Designing a minibinder against a DUF7344 domain-containing protein

The target, a DUF7344 domain-containing protein from Natrialbaceae: MDSTPSDDAVGVRRSMTTSAPDTADLTLSVLDALPADAPAAPLTNALDILTNERRRHVLRVVGEQGETMTLPDVADEVAVRECGRPLPEIQPETVTETYISIYHDHLPRLVDANLLAYDQERDLVHPRFATDAVESSTN

The starting binder, 72 residues long: NPSPEYSEDFFLKKAIEYLKEKAKELGKEKLTREEFLIIFINFRAEQIRKYPEGRPVLRELKLKLLDALFNQ

In silico complex, binder last:
Amino acid sequence: MDSTPSDDAVGVRRSMTTSAPDTADLTLSVLDALPADAPAAPLTNALDILTNERRRHVLRVVGEQGETMTLPDVADEVAVRECGRPLPEIQPETVTETYISIYHDHLPRLVDANLLAYDQERDLVHPRFATDAVESSTN
Amino acid sequence: NPSPEYSEDFFLKKAIEYLKEKAKELGKEKLTREEFLIIFINFRAEQIRKYPEGRPVLRELKLKLLDALFNQ
């Protein structure tokens, strides 16, 4: 499609602060996904949601995938990011606790903020932010 | 079947036994959808550790079990 040089890579600069640029990029992507007619309260709510590190990991995992994931797969990827180790080195109990925390605590907040959609019958998560907002801003 | 740990039937048999044991521990004959999800995630995590290539099969199995147990 349009593989225009979105580009000029500056991959070297990115290595200077690995966590801060990722958080800023995520914040901007989330803000772009919010309804344009939203008053300041939805913006404040979105920023409040982003204060939690696990919620940021969830949004990053789902946003990078860019398509539907099962919630257990989200929990796997979040646990990997939090532990800094590959999945086979992570105890099953850690993945289970990560899933339960996301299911009970974080996912409802992310859905209420219109950042994700959740199909509870099939345990599926869909992103509601990121590239679609950018594409729809044209013509 | 040359690789039984990748078959749906292999995991289904294990999942049914696991779900029965957990339901018995809770003193229940039927699990709610939420109880199933929480119990199944632990079963899944244990199976993936033993059988890493089973992740896609376990994904499909969970969806089929959800439909069979909770959707008409």
């Amino acid at each position: 499609m349009d593989s225009t040089p979105s580009d000029d890579a500056v991959g070297v600069r990115r290595s200077m602060t690995t966590s801060a640029p990722d958080t800023a990029d995520l914040t901007l992507s989330v803000l772009d996904a919010l309804p344009a007619d939203a008053p300041a309260a939805p913006l404040t709510n979105a920023l409040d949601i982003l204060t939690n590190e696990r919620r940021r990991h969830v949004l990053r995992v789902v946003g990078e995938q860019g398509e539907t994931m099962t919630l257990p797969d989200v929990a796997d990827e979040v646990a990997v990011r939090e532990c800094g180790r590959p999945l086979p080195e992570i105890q099953p109990e850690t993945v289970t606790e990560t899933y339960i925390s996301i299911y009970h605590d974080h996912l409802p907040r992310l859905v209420d903020a219109n950042l994700l959609a959740y199909d509870q019958e099939r345990d599926l998560v869909h992103p509601r932010f990121a590239t679609d907002a950018v594409e729809s801003s044209t013509n | 079947n040359p690789s039984p740990e990748y078959s749906e039937d292999f995991f289904l048999k294990k999942a049914i036994e696991y779900l029965k044991e957990k339901a018995k521990e809770l003193g229940k004959e039927k699990l709610t959808r939420e109880e199933f999800l929480i119990i199944f995630i632990n079963f899944r995590a244990e199976q993936i550790r033993k059988y890493p290539e089973g992740r896609p099969v376990l994904r499909e199995l969970k969806l089929k079990l959800l439909d069979a147990l909770f959707n008409q």

The site on the target has an acidic patch (D73, D76, E77), a largely nonpolar surface (P72, L87, P92, V95, T96, Y99, I100, Y103) and a charged stretch from E121 to D123. Binder helix 2 lies along the nonpolar surface, while helix 3 meets the acidic patch and the charged stretch.

Nothing here is measured in a lab: both the structures and the effects of mutations are computed predictions. Each variant is built on the running best, initially the starting binder.

1. I'd call R49E a heavy loser for predicted binding. In binder helix 2, R49 hydrogen-bonds to target Q91 and rests against P92. The variant cannot be placed reliably on the target, so its new contacts are unknown. Plausibly, glutamate is too short, lacks the hydrogen-bond donors and brings an unwelcome charge to an acidic site.

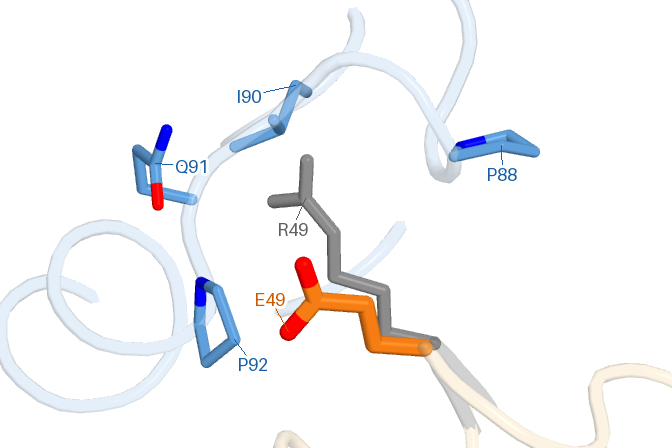
R49E overlaid on the earlier pose near target P88, I90, Q91 and P92, with the old side chain gray, the new one orange and target residues blue. Throughout, dashed lines are the polar contacts of just the one model drawn; the text follows the consensus of the predictions, so the two can differ.

2. The pair R44Y/K50E is predicted to fall far below the running best. Binder R44, in helix 2, forms salt bridges with target D73 and D76 and touches P72, whereas binder K50 has no lasting contact. No dependable complex emerges. Losing the bridges is a likely cause, though the charge reversal at position 50 may contribute.

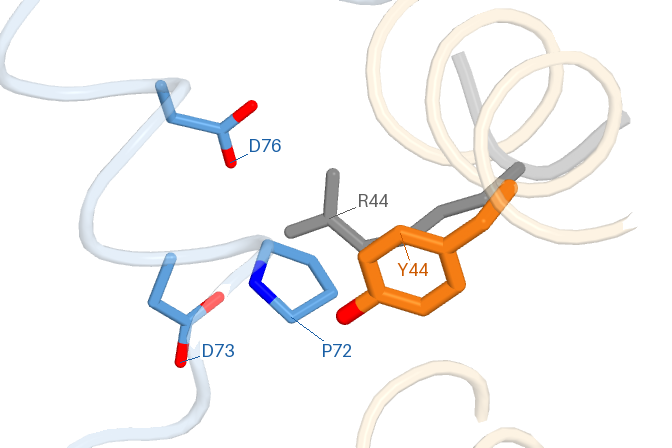
R44Y overlaid on the earlier pose, beside target P72, D73 and D76.

3. The I41V/R55A variant is expected to bind much worse. Binder I41, in helix 2, sits against target P72, T96 and Y99, and binder R55, in helix 3, pairs with all three residues of the acidic patch. Valine trims the first side chain and alanine removes the charge of the second. Either could explain why the binding arrangement becomes uncertain.

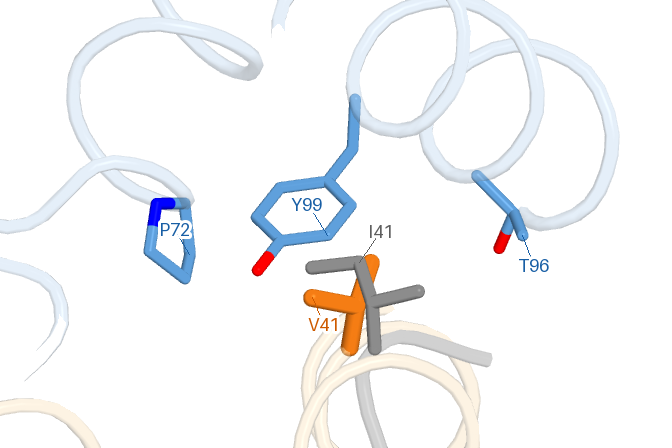
I41V with target P72, T96 and Y99.

4. In the calculations, A45L is predicted to weaken binding sharply. The methyl group of binder A45, in helix 2, fits against target P92 and V95. Leucine yields no trustworthy placement, which suggests that the two proteins approach too closely here to admit a larger side chain.

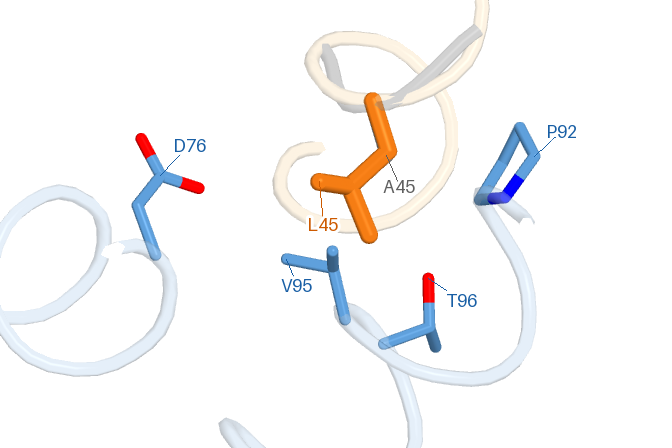
A45L overlaid on the earlier pose, among target D76, P92, V95 and T96.

5. Here R33N/R55L is examined, and modelled binding is greatly diminished. Binder R33, in helix 2, lies against target E121 and hydrogen-bonds to its backbone. The new contacts cannot be assigned, but asparagine may fail to reach that backbone, and leucine cannot replace the salt bridges of binder R55. The two effects cannot be separated.

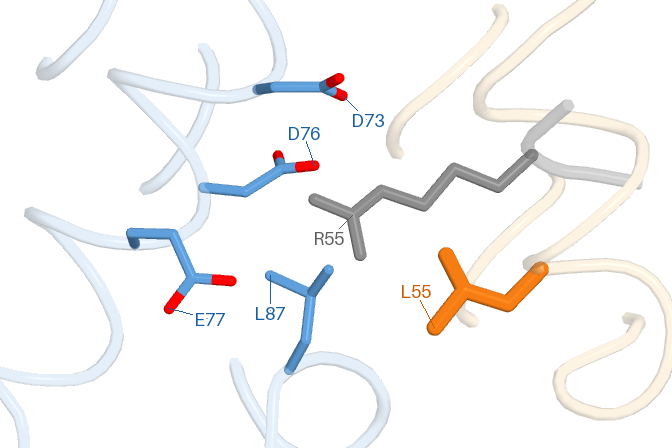
R55L with target D73, D76, E77 and L87.

6. Carrying A45F/R55K, the binder is severely impaired in predicted binding relative to the running best, and its position on the target is unresolved. Lysine keeps the charge facing the acidic patch, though with fewer hydrogen-bonding options than arginine. Phenylalanine probably crowds target P92 and V95, in line with A45L, but this pair does not isolate it.

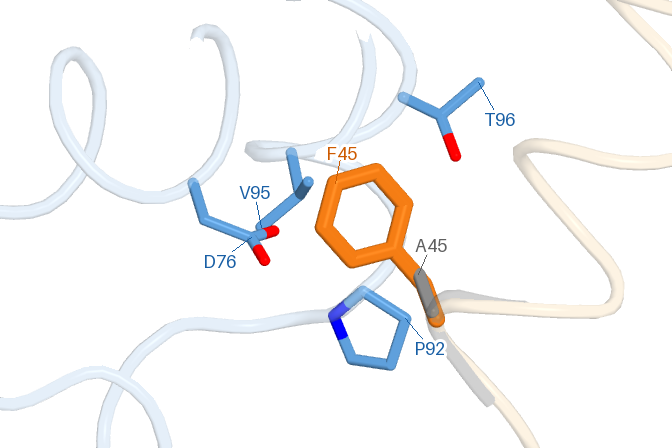
A45F overlaid on the earlier pose, among target D76, P92, V95 and T96.

7. I'd call I41H/N42H a loser by a wide margin for computed binding. These helix 2 neighbours share target T96: binder I41 supplies nonpolar contact and N42 a hydrogen bond. With two histidines, no convincing complex forms. Their polar rings may suit neither the packing at one position nor the bonding geometry at the other.

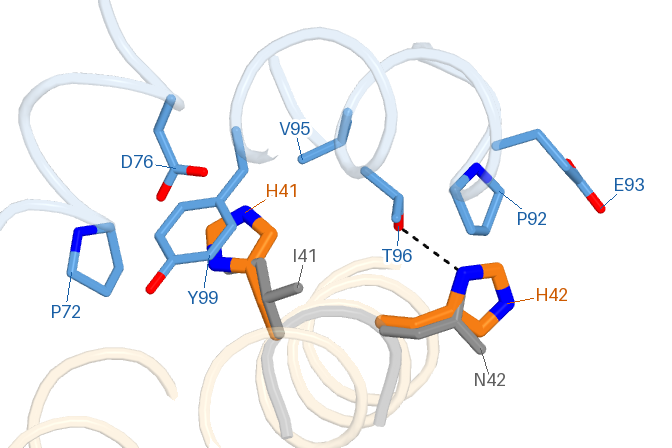
I41H/N42H with target residues including P72, P92, T96 and Y99.

8. The mutation I38E is predicted to underperform the running best badly. Binder I38, in helix 2, makes a hydrophobic contact with target I100. The variant has no reliable bound structure, and a reasonable inference is that a carboxylate is costly to bury against this nonpolar partner.

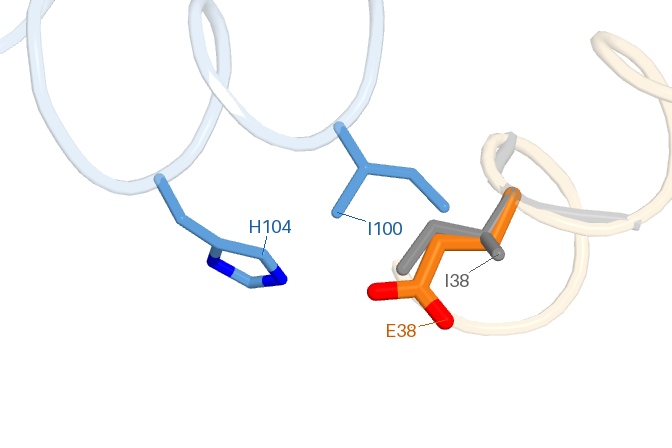
I38E overlaid on the earlier pose, near target I100 and H104.

9. The I38F variant is expected to bind better. Where isoleucine reaches only target I100, phenylalanine also meets Y99, Y103 and H104. Its broad, flat ring appears to fill the space among these mostly aromatic side chains. I38F is carried forward in the new running best.

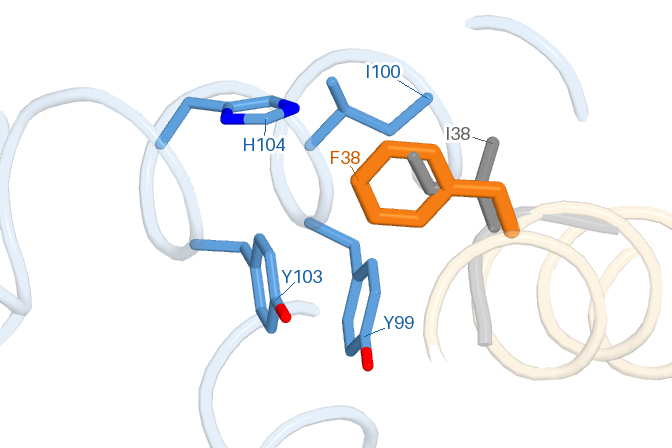
I38F with target Y99, I100, Y103 and H104.

10. In the calculations, K62L is predicted to weaken binding greatly. Binder K62, in helix 3, touches target P72 and forms a salt bridge with D123. Leucine keeps only the P72 contact, and binder L37 also loses touch with target Y103. It seems that leucine gives up D123 and offers nothing in exchange.

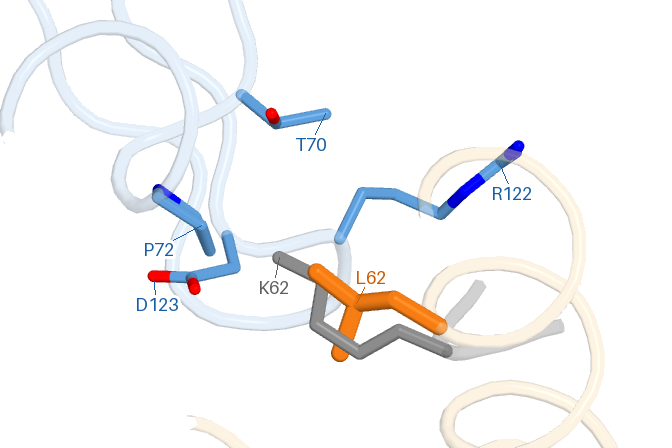
K62L with target T70, P72, R122 and D123.

11. Here K62F/D67E is examined, and modelled binding is enhanced. Binder F62 gives up the salt bridge but lies against both target P72 and D123. Further along helix 3, binder D67 pairs with target R122 in the running best, while E67 has no stable contact, and binder L63 also leaves R122. Packing by the ring may outweigh these losses, although neither mutation is tested alone. Both join I38F in the running best.

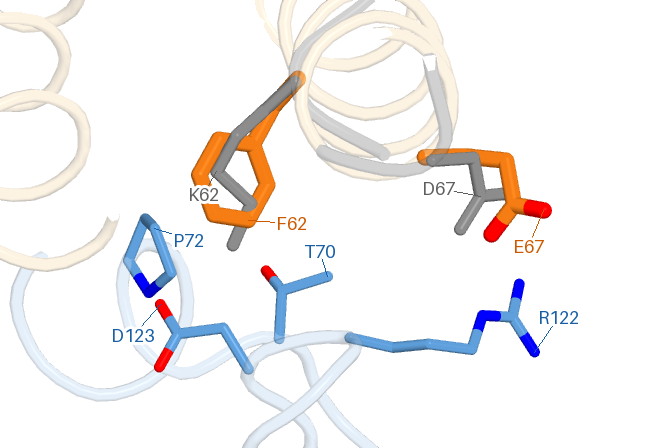
K62F/D67E with target T70, P72, R122 and D123.

12. Carrying I41A, the binder is strongly impaired in predicted binding and has no well-defined position on the target. A methyl group probably cannot span target P72, T96 and Y99 as isoleucine does, leaving a gap in the middle of the interface.

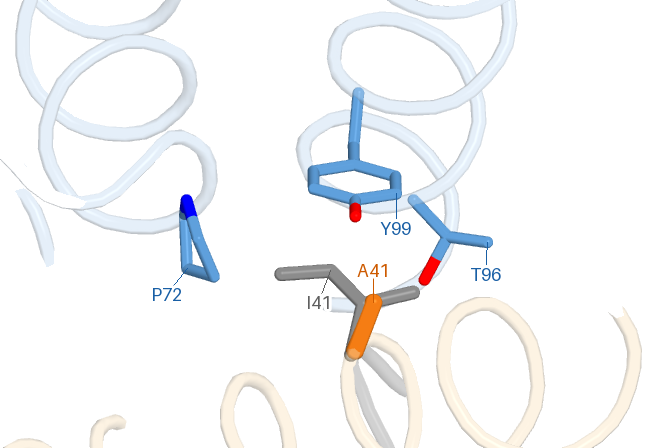
I41A overlaid on the earlier pose, beside target P72, T96 and Y99.

13. I'd call I41V/R49L a major loser for predicted binding. In the running best, binder R49 hydrogen-bonds to the backbone of target P88 and I90, which a leucine side chain cannot do. Valine also shortens the binder's reach toward target P72, T96 and Y99. The resulting complex is too uncertain to show which loss matters more.

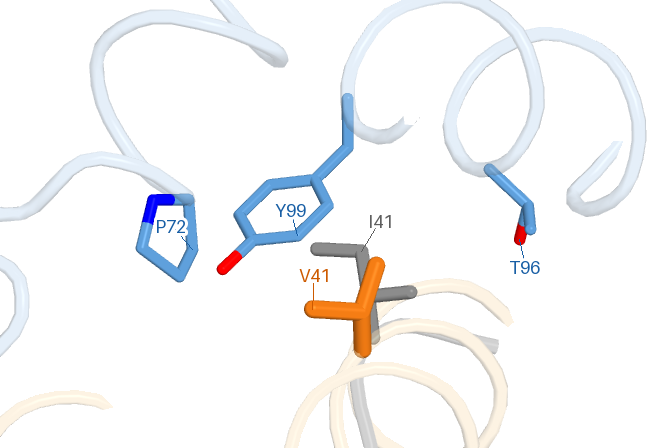
I41V overlaid on the earlier pose, beside target P72, T96 and Y99.

14. The pair I41A/F62L is computed to trail the running best by a long way, with no credible bound arrangement. Leucine replaces the ring that covers target P72 and D123. Since I41A alone already causes a large predicted loss, this variant says little about position 62.

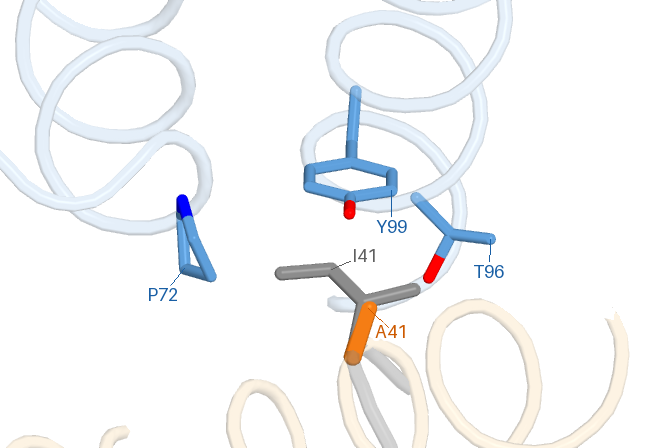
I41A overlaid on the earlier pose, with target P72, T96 and Y99.

15. The F38E/E46M variant is expected to bind far worse. Binder E38 retains only target I100 of the ring's partners, while M46, in helix 2, touches target P92 as E46 does. Binder L37 loses target D123 and binder I41 loses target T96, though binder N71 gains target E121. Given I38E, position 38 is the likelier cause, but E46M is not cleared.

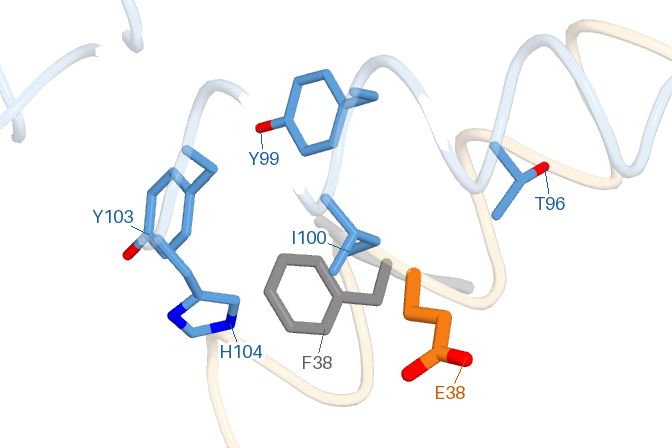
F38E with target T96, Y99, I100, Y103 and H104.

16. In the calculations, R49K is predicted to weaken binding. Lysine preserves the charge, the contact with target P92 and the hydrogen bond to the P88 backbone, but loses the bond to I90. Binder N71 gains contact with target E121. Arginine's branched tip seems to matter because it can engage both backbone groups at once.

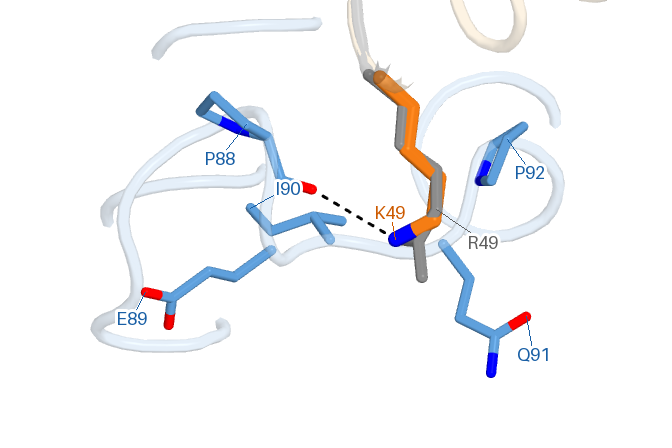
R49K with target P88, E89, I90, Q91 and P92.

17. Here F38L is examined, and modelled binding is sharply diminished. Leucine touches only target Y99, giving up I100, Y103 and H104, and a new contact between binder F62 and target T70 does not compensate. Hydrophobicity alone appears insufficient to replace the ring's reach and shape.

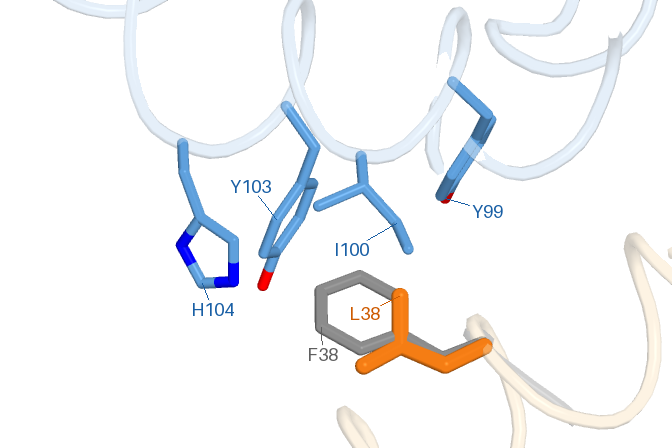
F38L with target Y99, I100, Y103 and H104.

18. Carrying F38W/F62N, the binder is heavily impaired in predicted binding. Tryptophan keeps target Y99, I100 and H104 but loses Y103, and the small, polar asparagine only grazes target P72 and D123. Binder E34 gains a hydrogen bond to target Y103, and binder L63 and N71 meet target R122 and E121 respectively. Poorer packing at either mutated position could outweigh those gains.

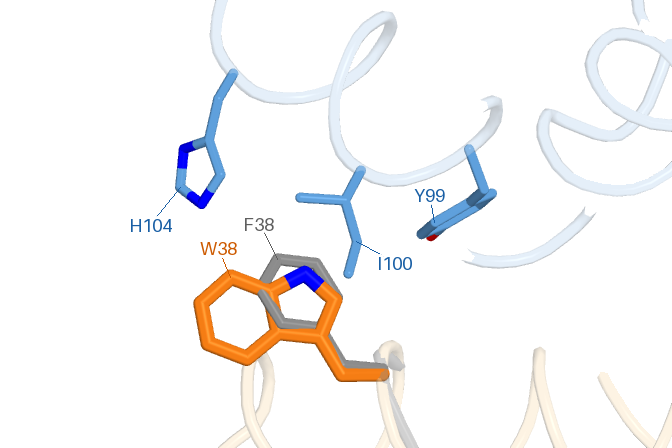
F38W, with the old binder overlaid on the new pose, near target Y99, I100 and H104.

19. I'd call I41W a severe loser for computed binding. No reliable complex is obtained, probably because the bulky indole overfills the space that isoleucine occupies between target P72, T96 and Y99.

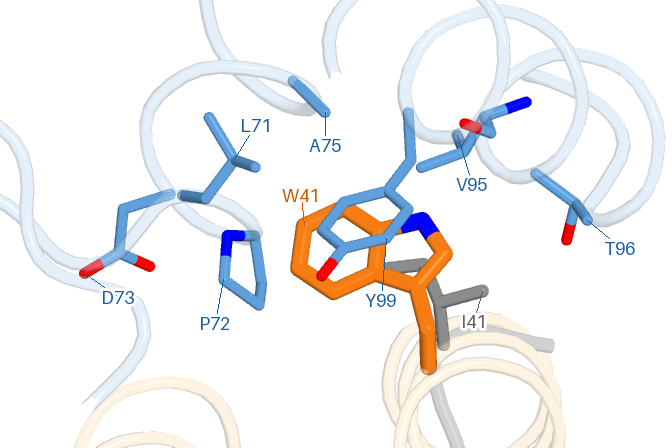
I41W overlaid on the earlier pose, among target residues including P72, V95, T96 and Y99.

The overall best is I38F/K62F/D67E, predicted to bind far better than the starting binder, with a confidently modelled interface.

Its sequence: NPSPEYSEDFFLKKAIEYLKEKAKELGKEKLTREEFLFIFINFRAEQIRKYPEGRPVLRELFLKLLEALFNQ

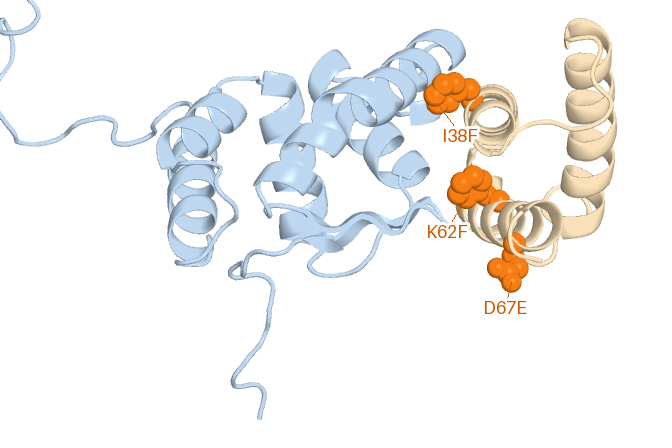
The whole final complex, with the target pale blue, the binder pale orange and the side chains changed by I38F/K62F/D67E as orange spheres.

For this target, the predictions favor a closely fitted nonpolar face on binder helix 2. Position 38 does best with phenylalanine against target Y99, I100, Y103 and H104. Binder position 41 prefers isoleucine, with both alanine and tryptophan faring much worse, and position 45 appears to need a small side chain beside target P92 and V95. On binder helix 3, phenylalanine at 62 is favored against target P72 and D123, at least in combination with D67E.

Around this core, the predictions favor keeping the binder's arginines. R49 bonds to the target backbone at P88 and I90, where even lysine is a poorer substitute. Binder R44 and R55 pair with the acidic patch, although the evidence for them comes only from double mutations. The changes to avoid are acidic residues at binder positions 38 and 49, leucine at 38 or 62, extra bulk at 45 and any large change of size at 41.